The target was a JAB domain-containing protein from Bacillaceae.

Target sequence: MNFNINPLGVIKISDNVLSKFQQYYQTEKGDSEAGGVLMGRFIRFSHDVVVDHITTPMNRDIRKRCFFKKNRDDHQKVIQAIWEESKGTCNYLGEWHTHPERHPTPSGHDIKEWKRVLRNTKCDSNELFFVIVGTESIGVWVGFRTNLELQKLTRS

Starting minibinder sequence: SFAEIIKKMGPKEFLLISMPEEAKLKRDEDADEEELEEDEKLWEEMKKEKEEFKKEFEKYYELAKKILEESGLDEEELEQ

Modelled complex:
């Protein structure tokens, strides 16, 4: 599943990641919000990005119907393990969470949290990606660390 | 190891990967001075590891290029 990055480039969500998202769809009334981090690789001589891995809810995460807060240390350990195993070629790309609606839009809380992530993540890239998984569609946004702007990406 | 990475994804796909970078470190906005110092120390350690990864990556990047240049049959075998 591909999304366009302006002015050039594509972010691809790999099939294994899409399959993991399906496990966390909030299709039932009691389903808790899920979330985690996105991990993947940058493609040489392009602006292309591939999401190869995600983290998923862990025991110390806080989960409610419309609220997800990941345990920082637990997810950071997974980020570093994947980074070391890949010898630095698979890295943190941003974050994902679920919504119970069919076609997700970010809440004011989501926007505030994404801007917080953009300010506080120590990384080389200027861009981070944010995914909301609805019950029928997936929304993808890019955020820019220099100006805290967010842009919804269009599916390719 | 990069040999295992190349075997898993194939040399074509490996040649498309960008150079290794530092692991991204998430910070709490309200971290205290001790937490910030620990994060900075971890970042410096990851920079050292990244430099070793870069040296190894360059070696295997050249190897993957040679594999593709030497045979179309090897290219087909690796894709399967």

All structures and binding outcomes described here were predicted by computation, not measured.

## Positions 26 and 29

The first variant changed binder lysine 26 to glycine and glutamate 29 to aspartate, and predicted binding rose. Both lay in the binder's long loop. Lys26 had formed a salt bridge with target Glu95 but sat near the positive Lys70, whereas glycine made only glancing contact, and the binder's Leu25 now packed against target Lys70 and Arg72. Position 29 traded a salt bridge to target Arg116 for one to Arg119 and a hydrogen bond to Asn120. Either substitution could have contributed, and the variant became the template.

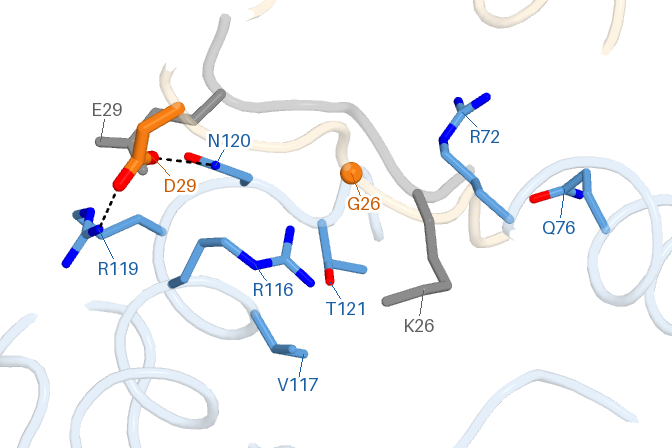
Lysine 26 to glycine and glutamate 29 to aspartate near target Arg72, Arg116, Arg119 and Asn120, with old side chains gray, new ones orange and target residues blue. Dashes in these pictures mark polar contacts in a single prediction; the text counts only contacts that most of the models share.

## Positions 29 and 53

With aspartate 29 changed to serine and phenylalanine 53 to valine, modelled binding was weaker than the template's. Serine lost the links to target Arg119 and Asn120. In the binder's third helix, valine still met target Trp83 and Lys87 but no longer reached Glu84 or Gly88. Both losses were plausible causes, and the template was retained.

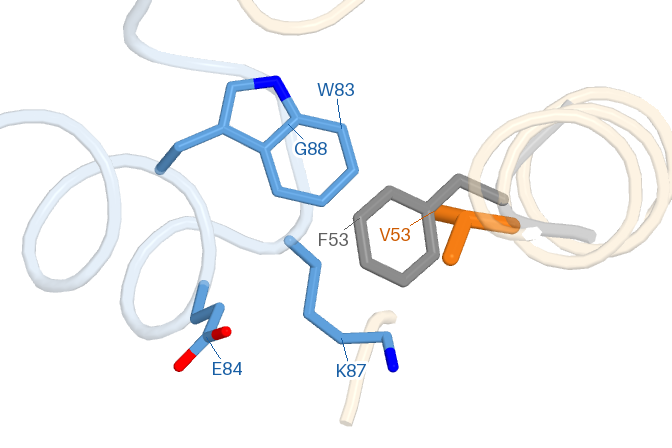
Phenylalanine 53 to valine beside target Trp83, Glu84, Lys87 and Gly88.

## Positions 25 and 53

Changing leucine 25 to isoleucine and phenylalanine 53 to valine seemed to diminish predicted affinity. Leucine had occupied a pocket lined by target Lys70, Arg72, His75, Gln76, Ile79 and Tyr92. Isoleucine, which branches closer to the backbone, missed Tyr92, while valine touched only target Trp83. Poorer packing may explain why neither was kept.

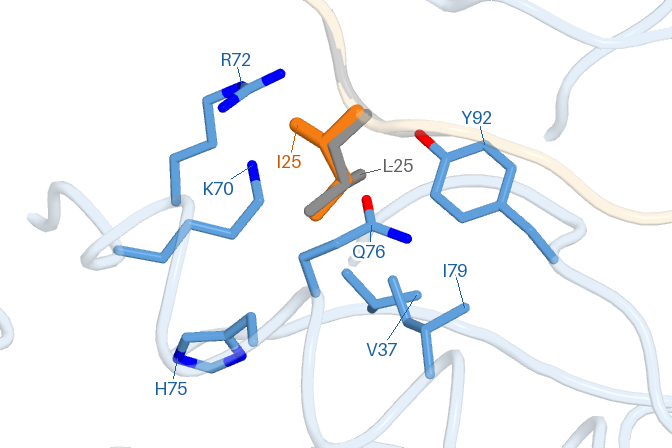
Leucine 25 to isoleucine among target Lys70, His75, Ile79 and Tyr92.

## Positions 15 and 22

In the variant carrying leucine 15 to alanine and glutamate 22 to aspartate, computed binding was greatly diminished. Leu15, in the second helix, had only grazed target Arg44, whereas Glu22, in the loop, had rested on target Trp83 and made backbone hydrogen bonds to Asn91 and Asp124. The variant could not be placed reliably on the target, leaving the cause unresolved, and it was discarded.

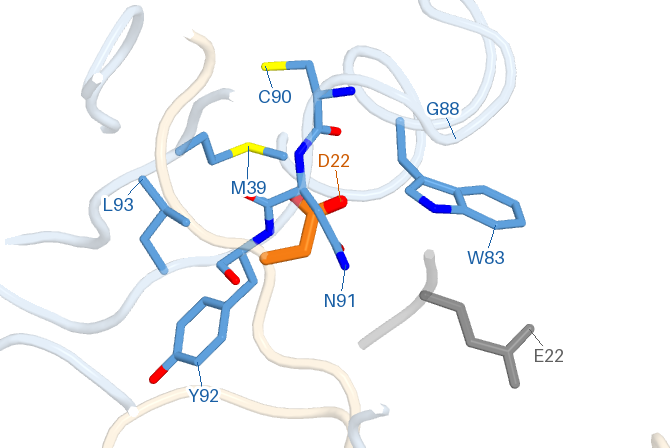
Glutamate 22 to aspartate, laid onto the template's pose, near target Trp83 and Asn91.

## Positions 25, 53 and 57

Leucine 25 to alanine, phenylalanine 53 to aspartate and phenylalanine 57 to tyrosine were tried together, and predicted binding dropped sharply. No dependable complex emerged. Alanine would presumably underfill the pocket at target Ile79 and Tyr92, and aspartate would put a negative charge near target Glu84. Any effect at position 57, previously against target Thr89, could not be separated. The template stood.

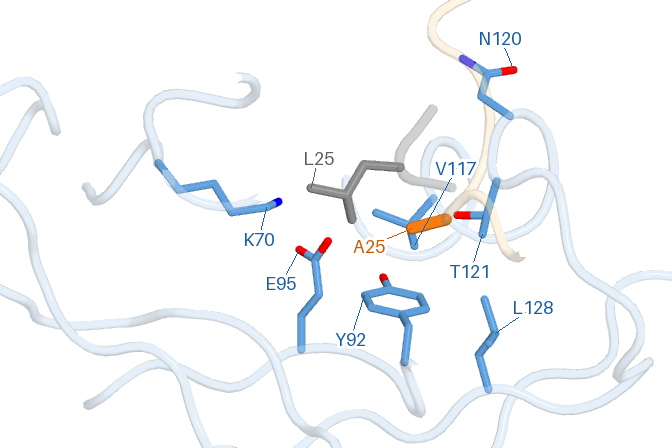
Leucine 25 to alanine, laid onto the template's pose, near target Lys70, Tyr92 and Glu95.

## Positions 25 and 53 revisited

Compared with the template, a variant with leucine 25 to proline and phenylalanine 53 to leucine was predicted to bind more weakly. Its position on the target was uncertain. Proline may have distorted a backbone that had hydrogen-bonded to target Arg72 and Gln76, and leucine offered no aromatic ring to target Trp83. Neither was carried forward.

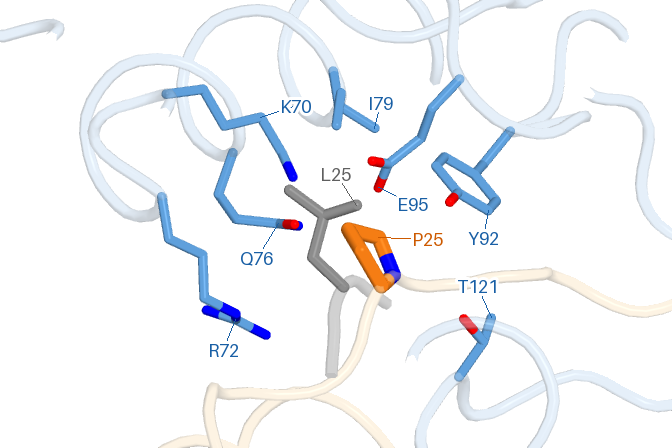
Leucine 25 to proline with target Arg72, Gln76, Ile79 and Tyr92.

## Positions 27 and 49

Arginine 27 to lysine, together with glutamate 49 to histidine, appeared to lower computed affinity. Lysine preserved the loop's contacts with target Arg72, Arg116 and Asn120, and histidine, in the third helix, replaced a like-charge approach to target Glu84 with a hydrogen bond. These local contacts did not explain the decline, although binder Glu21 lost its backbone bond to target Gly88. The template was unchanged.

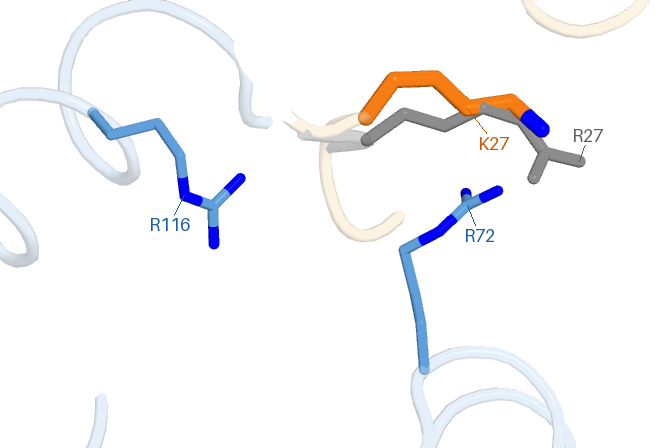
Arginine 27 to lysine beside target Arg72 and Arg116.

## Positions 18 and 56

With serine 18 and glutamate 56 each changed to tryptophan, expected binding was diminished. Ser18, early in the loop, had hydrogen-bonded to the target backbone at Phe42 and Arg44, and Glu56, in the third helix, had paired with target Lys87. Crowding or the lost charge might have been responsible, but the modelled complex was too uncertain to tell. Both were dropped.

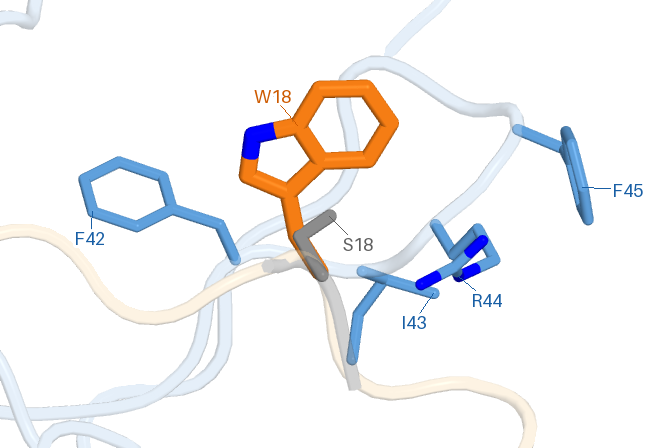
Serine 18 to tryptophan beside target Phe42, Ile43, Arg44 and Phe45.

## Positions 16 and 39

Leucine 16 to methionine was tried with aspartate 39 to asparagine, and modelled binding fell. Leu16, in the second helix, had bonded to target Arg44 through its backbone, while Asp39, in the third, had formed a salt bridge with target Arg72. Neutral asparagine could not keep that bridge, a possible cause that no reliable structure was available to support. The template remained.

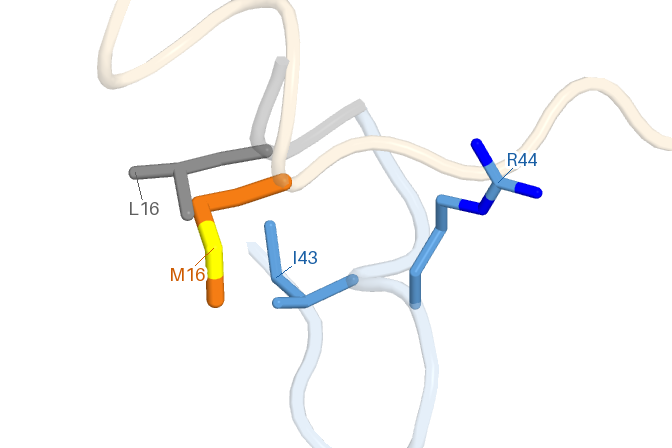
Leucine 16 to methionine near target Ile43 and Arg44.

## Positions 1 and 27

The variant with serine 1 to glutamate and arginine 27 to asparagine was computed to bind less tightly than the template. The binder's N-terminal residue gained a salt bridge with target Lys87, and asparagine hydrogen-bonded to target Arg72 where two positive charges had met. These apparently favorable contacts left the result unexplained, though the backbone bond to target Gly88 again disappeared. The variant was set aside.

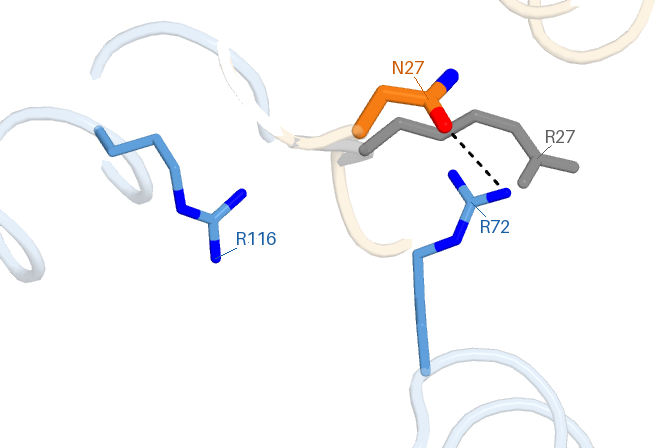
Arginine 27 to asparagine beside target Arg72 and Arg116.

## Positions 18, 28 and 53

Serine 18 to phenylalanine, aspartate 28 to tryptophan and phenylalanine 53 to tryptophan together seemed to reduce predicted affinity. The binder shifted on the target. Phe18 lay against target Phe42, Ile43 and Arg44 without serine's hydrogen bonds, and Trp28, in the loop, exchanged salt bridges with target Lys69 and Arg116 for contact with Asn71 and Arg72. Trp53 kept the same partners. Added bulk apparently did not repay the lost polar interactions, and none was adopted.

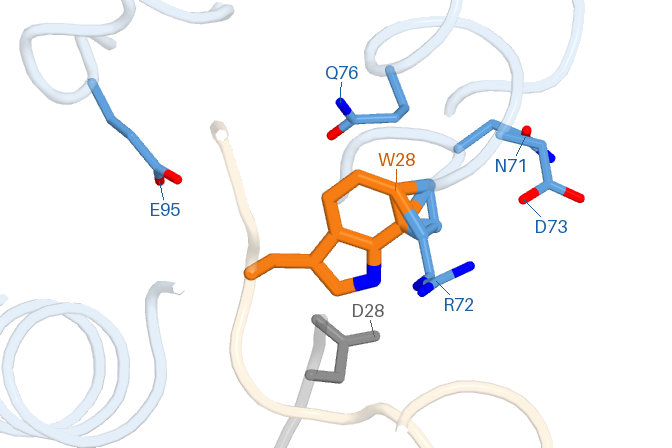
Aspartate 28 to tryptophan near target Asn71 and Arg72, with the old binder laid onto the new pose.

## Positions 18 and 24

In the variant bearing serine 18 to alanine and lysine 24 to leucine, predicted binding was enhanced. Alanine lost the hydroxyl's hydrogen bonds but kept the packing and backbone bond with target Phe42. Further along the loop, leucine removed a positive charge near target Arg72 and settled against Gln76 and Lys122. Reduced repulsion was a plausible reason, although neither substitution was tested alone. This variant became the template.

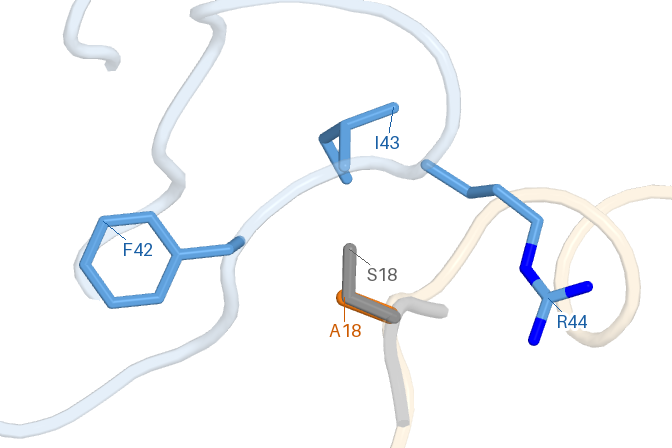
Serine 18 to alanine beside target Phe42, Ile43 and Arg44.

## Positions 2 and 39

When phenylalanine 2 to tryptophan and aspartate 39 to glycine were tried, computed binding fell steeply. In the first helix, tryptophan met target Lys87 and Thr89 as phenylalanine had. Glycine gave up the salt bridge with target Arg72 and may also have loosened the third helix, making it the likelier, though unproven, cause. The template was kept.

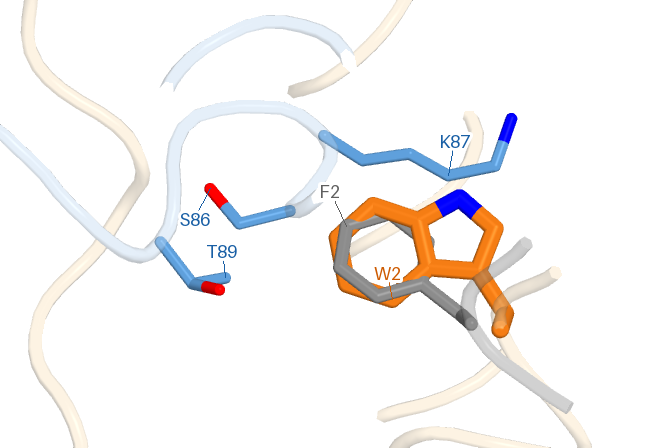
Phenylalanine 2 to tryptophan near target Ser86, Lys87 and Thr89.

## Positions 16 and 26

Against the template, the variant with leucine 16 to glycine and glycine 26 to lysine was predicted to bind far more weakly. Gly16 retained the backbone bond to target Arg44, although glycine tends to destabilize helices. The restored lysine leaned on target Asn120, while binder Arg27 lost its backbone bonds to target Arg116 and Asn120, suggesting that a long side chain disturbed the loop. Neither was retained.

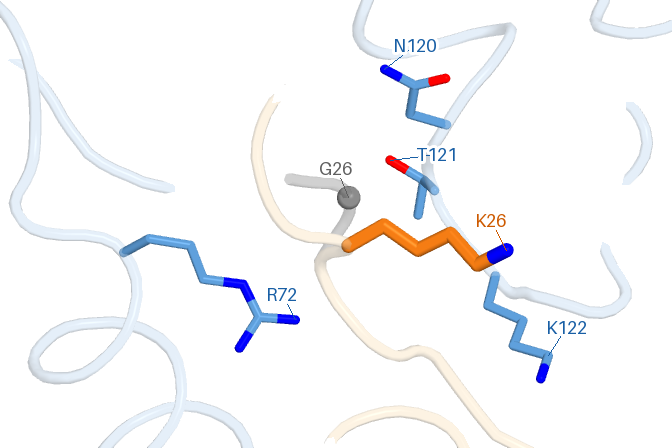
Glycine 26 to lysine near target Arg72, Asn120, Thr121 and Lys122.

## Positions 26 and 53

Glycine 26 to glutamine, with phenylalanine 53 to tyrosine, appeared to diminish modelled affinity. Glutamine added hydrogen bonds to target Glu113, Val117 and Asn120, but binder Arg27, Asp28 and Asp29 lost links to target Asn120, Arg116 and Arg119, respectively, with Asp29 turning to Arg116. Tyrosine stayed against target Trp83 and Lys87. The loop's rearrangement may have cost more than glutamine supplied, and the template stood.

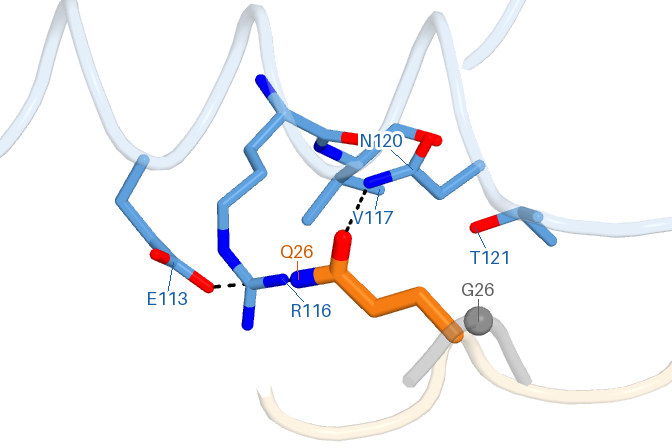
Glycine 26 to glutamine among target Glu113, Arg116, Val117 and Asn120.

## Positions 2 and 53

With phenylalanine 2 changed to methionine and phenylalanine 53 to tyrosine, predicted binding was roughly preserved. Methionine touched target Lys87 but not Thr89, and binder Ile5 also reached that lysine. Tyrosine reproduced phenylalanine's contacts with target Trp83, Lys87 and Gly88, suggesting that its hydroxyl was tolerated. The template was not replaced.

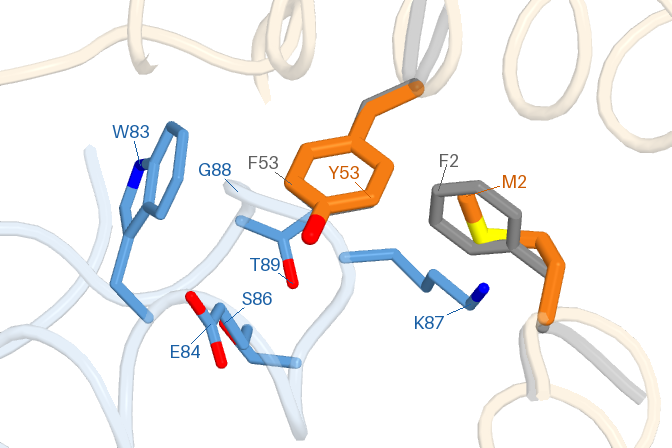
Phenylalanine 53 to tyrosine and phenylalanine 2 to methionine around target Trp83, Lys87, Gly88 and Thr89.

## Positions 16, 21 and 53

Leucine 16 to arginine, glutamate 21 to lysine and phenylalanine 53 to tyrosine were tried together, and modelled binding rose. Arg16 and Tyr53 maintained their predecessors' contacts. Lys21 kept the loop's backbone bonds to target Trp83 and Gly88 and newly lay against Phe42 and Asp124, while binder Glu22 formed backbone bonds to that aspartate. A positive side chain plausibly suited this acidic neighbor, though its contribution was not isolated. All three entered the template.

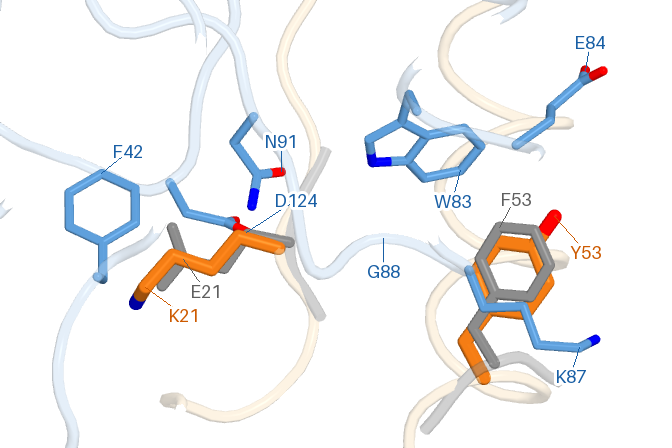
Glutamate 21 to lysine and phenylalanine 53 to tyrosine with target Phe42, Trp83, Lys87 and Asp124.

## Positions 19 and 22

The variant with methionine 19 to proline and glutamate 22 to methionine was expected to bind more tightly than the template. Proline rested against target Arg44, which methionine had only brushed, and may have stiffened the loop. Met22 preserved the contacts with target Trp83 and Asp124 without placing a negative charge beside the latter, and binder Lys50 gained a salt bridge to that aspartate. Both were carried forward, their separate shares unknown.

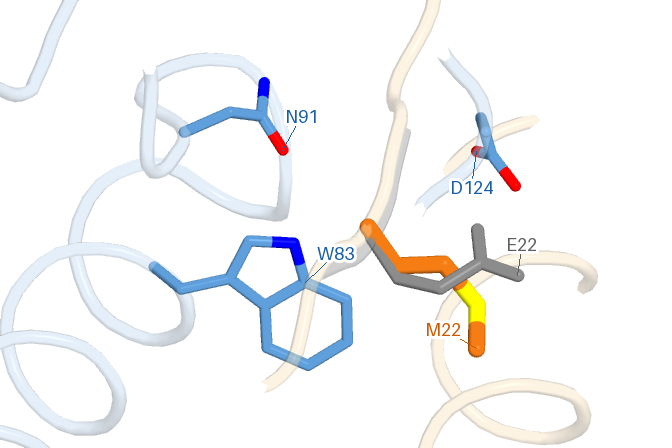
Glutamate 22 to methionine near target Trp83, Asn91 and Asp124.

## Positions 15 and 24

Leucine 15 to arginine and leucine 24 to glutamate seemed to diminish predicted affinity severely. No trustworthy arrangement of the complex was obtained. Arginine might have repelled target Arg44, and glutamate might have sacrificed leucine's nonpolar packing against target Gln76 and Lys122. The variant was discarded.

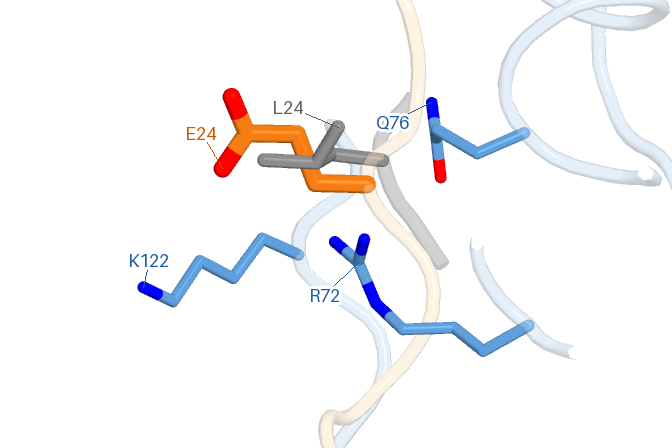
Leucine 24 to glutamate near target Arg72, Gln76 and Lys122.

## The resulting design

The best design was the template that emerged from the substitutions at positions 19 and 22, and it was predicted to bind far better than the starting minibinder, with a confidently modelled interface. It had acquired Arg16, Ala18, Pro19, Lys21, Met22, Leu24, Gly26, Asp29 and Tyr53.

Final sequence: SFAEIIKKMGPKEFLRIAPPKMALLGRDDDADEEELEEDEKLWEEMKKEKEEYKKEFEKYYELAKKILEESGLDEEELEQ

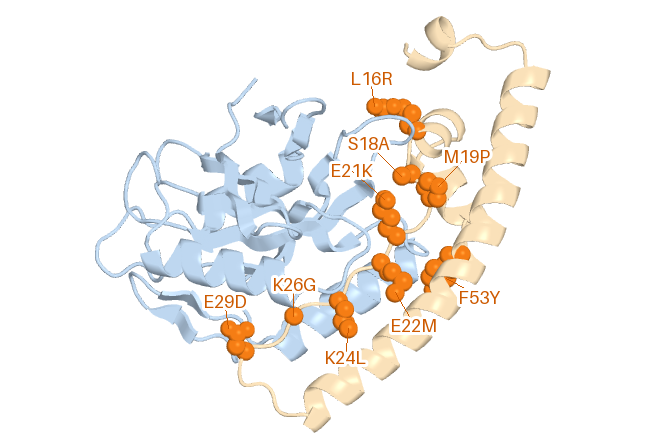
The whole final complex, with the target pale blue, the binder pale orange and side chains that differ from the start as orange spheres.

Because substitutions always came in groups, preferences at single positions remained inferences. The predictions favored a binder loop held by backbone hydrogen bonds to target Phe42, Gly88, Lys122 and Asp124, with Leu25 filling the pocket beside target Ile79 and Tyr92. Within that loop they favored small residues at 18 and 26, proline at 19, lysine at 21, and nonpolar side chains at 22 and 24, where the original charges had faced like charges on the target. Around it, they favored binder aspartates at 28, 29 and 39 to meet target Lys69, Arg116, Arg119 and Arg72, and phenylalanine or tyrosine at binder position 53 against target Trp83 and Lys87.

The predictions disfavored variants that put bulk at binder positions 18 or 26, removed those aspartates, replaced Leu15 or Leu25, or placed a nonaromatic residue or tryptophan at 53. Extra contacts alone did not ensure better predicted binding, particularly when they displaced the loop's existing hydrogen bonds and salt bridges.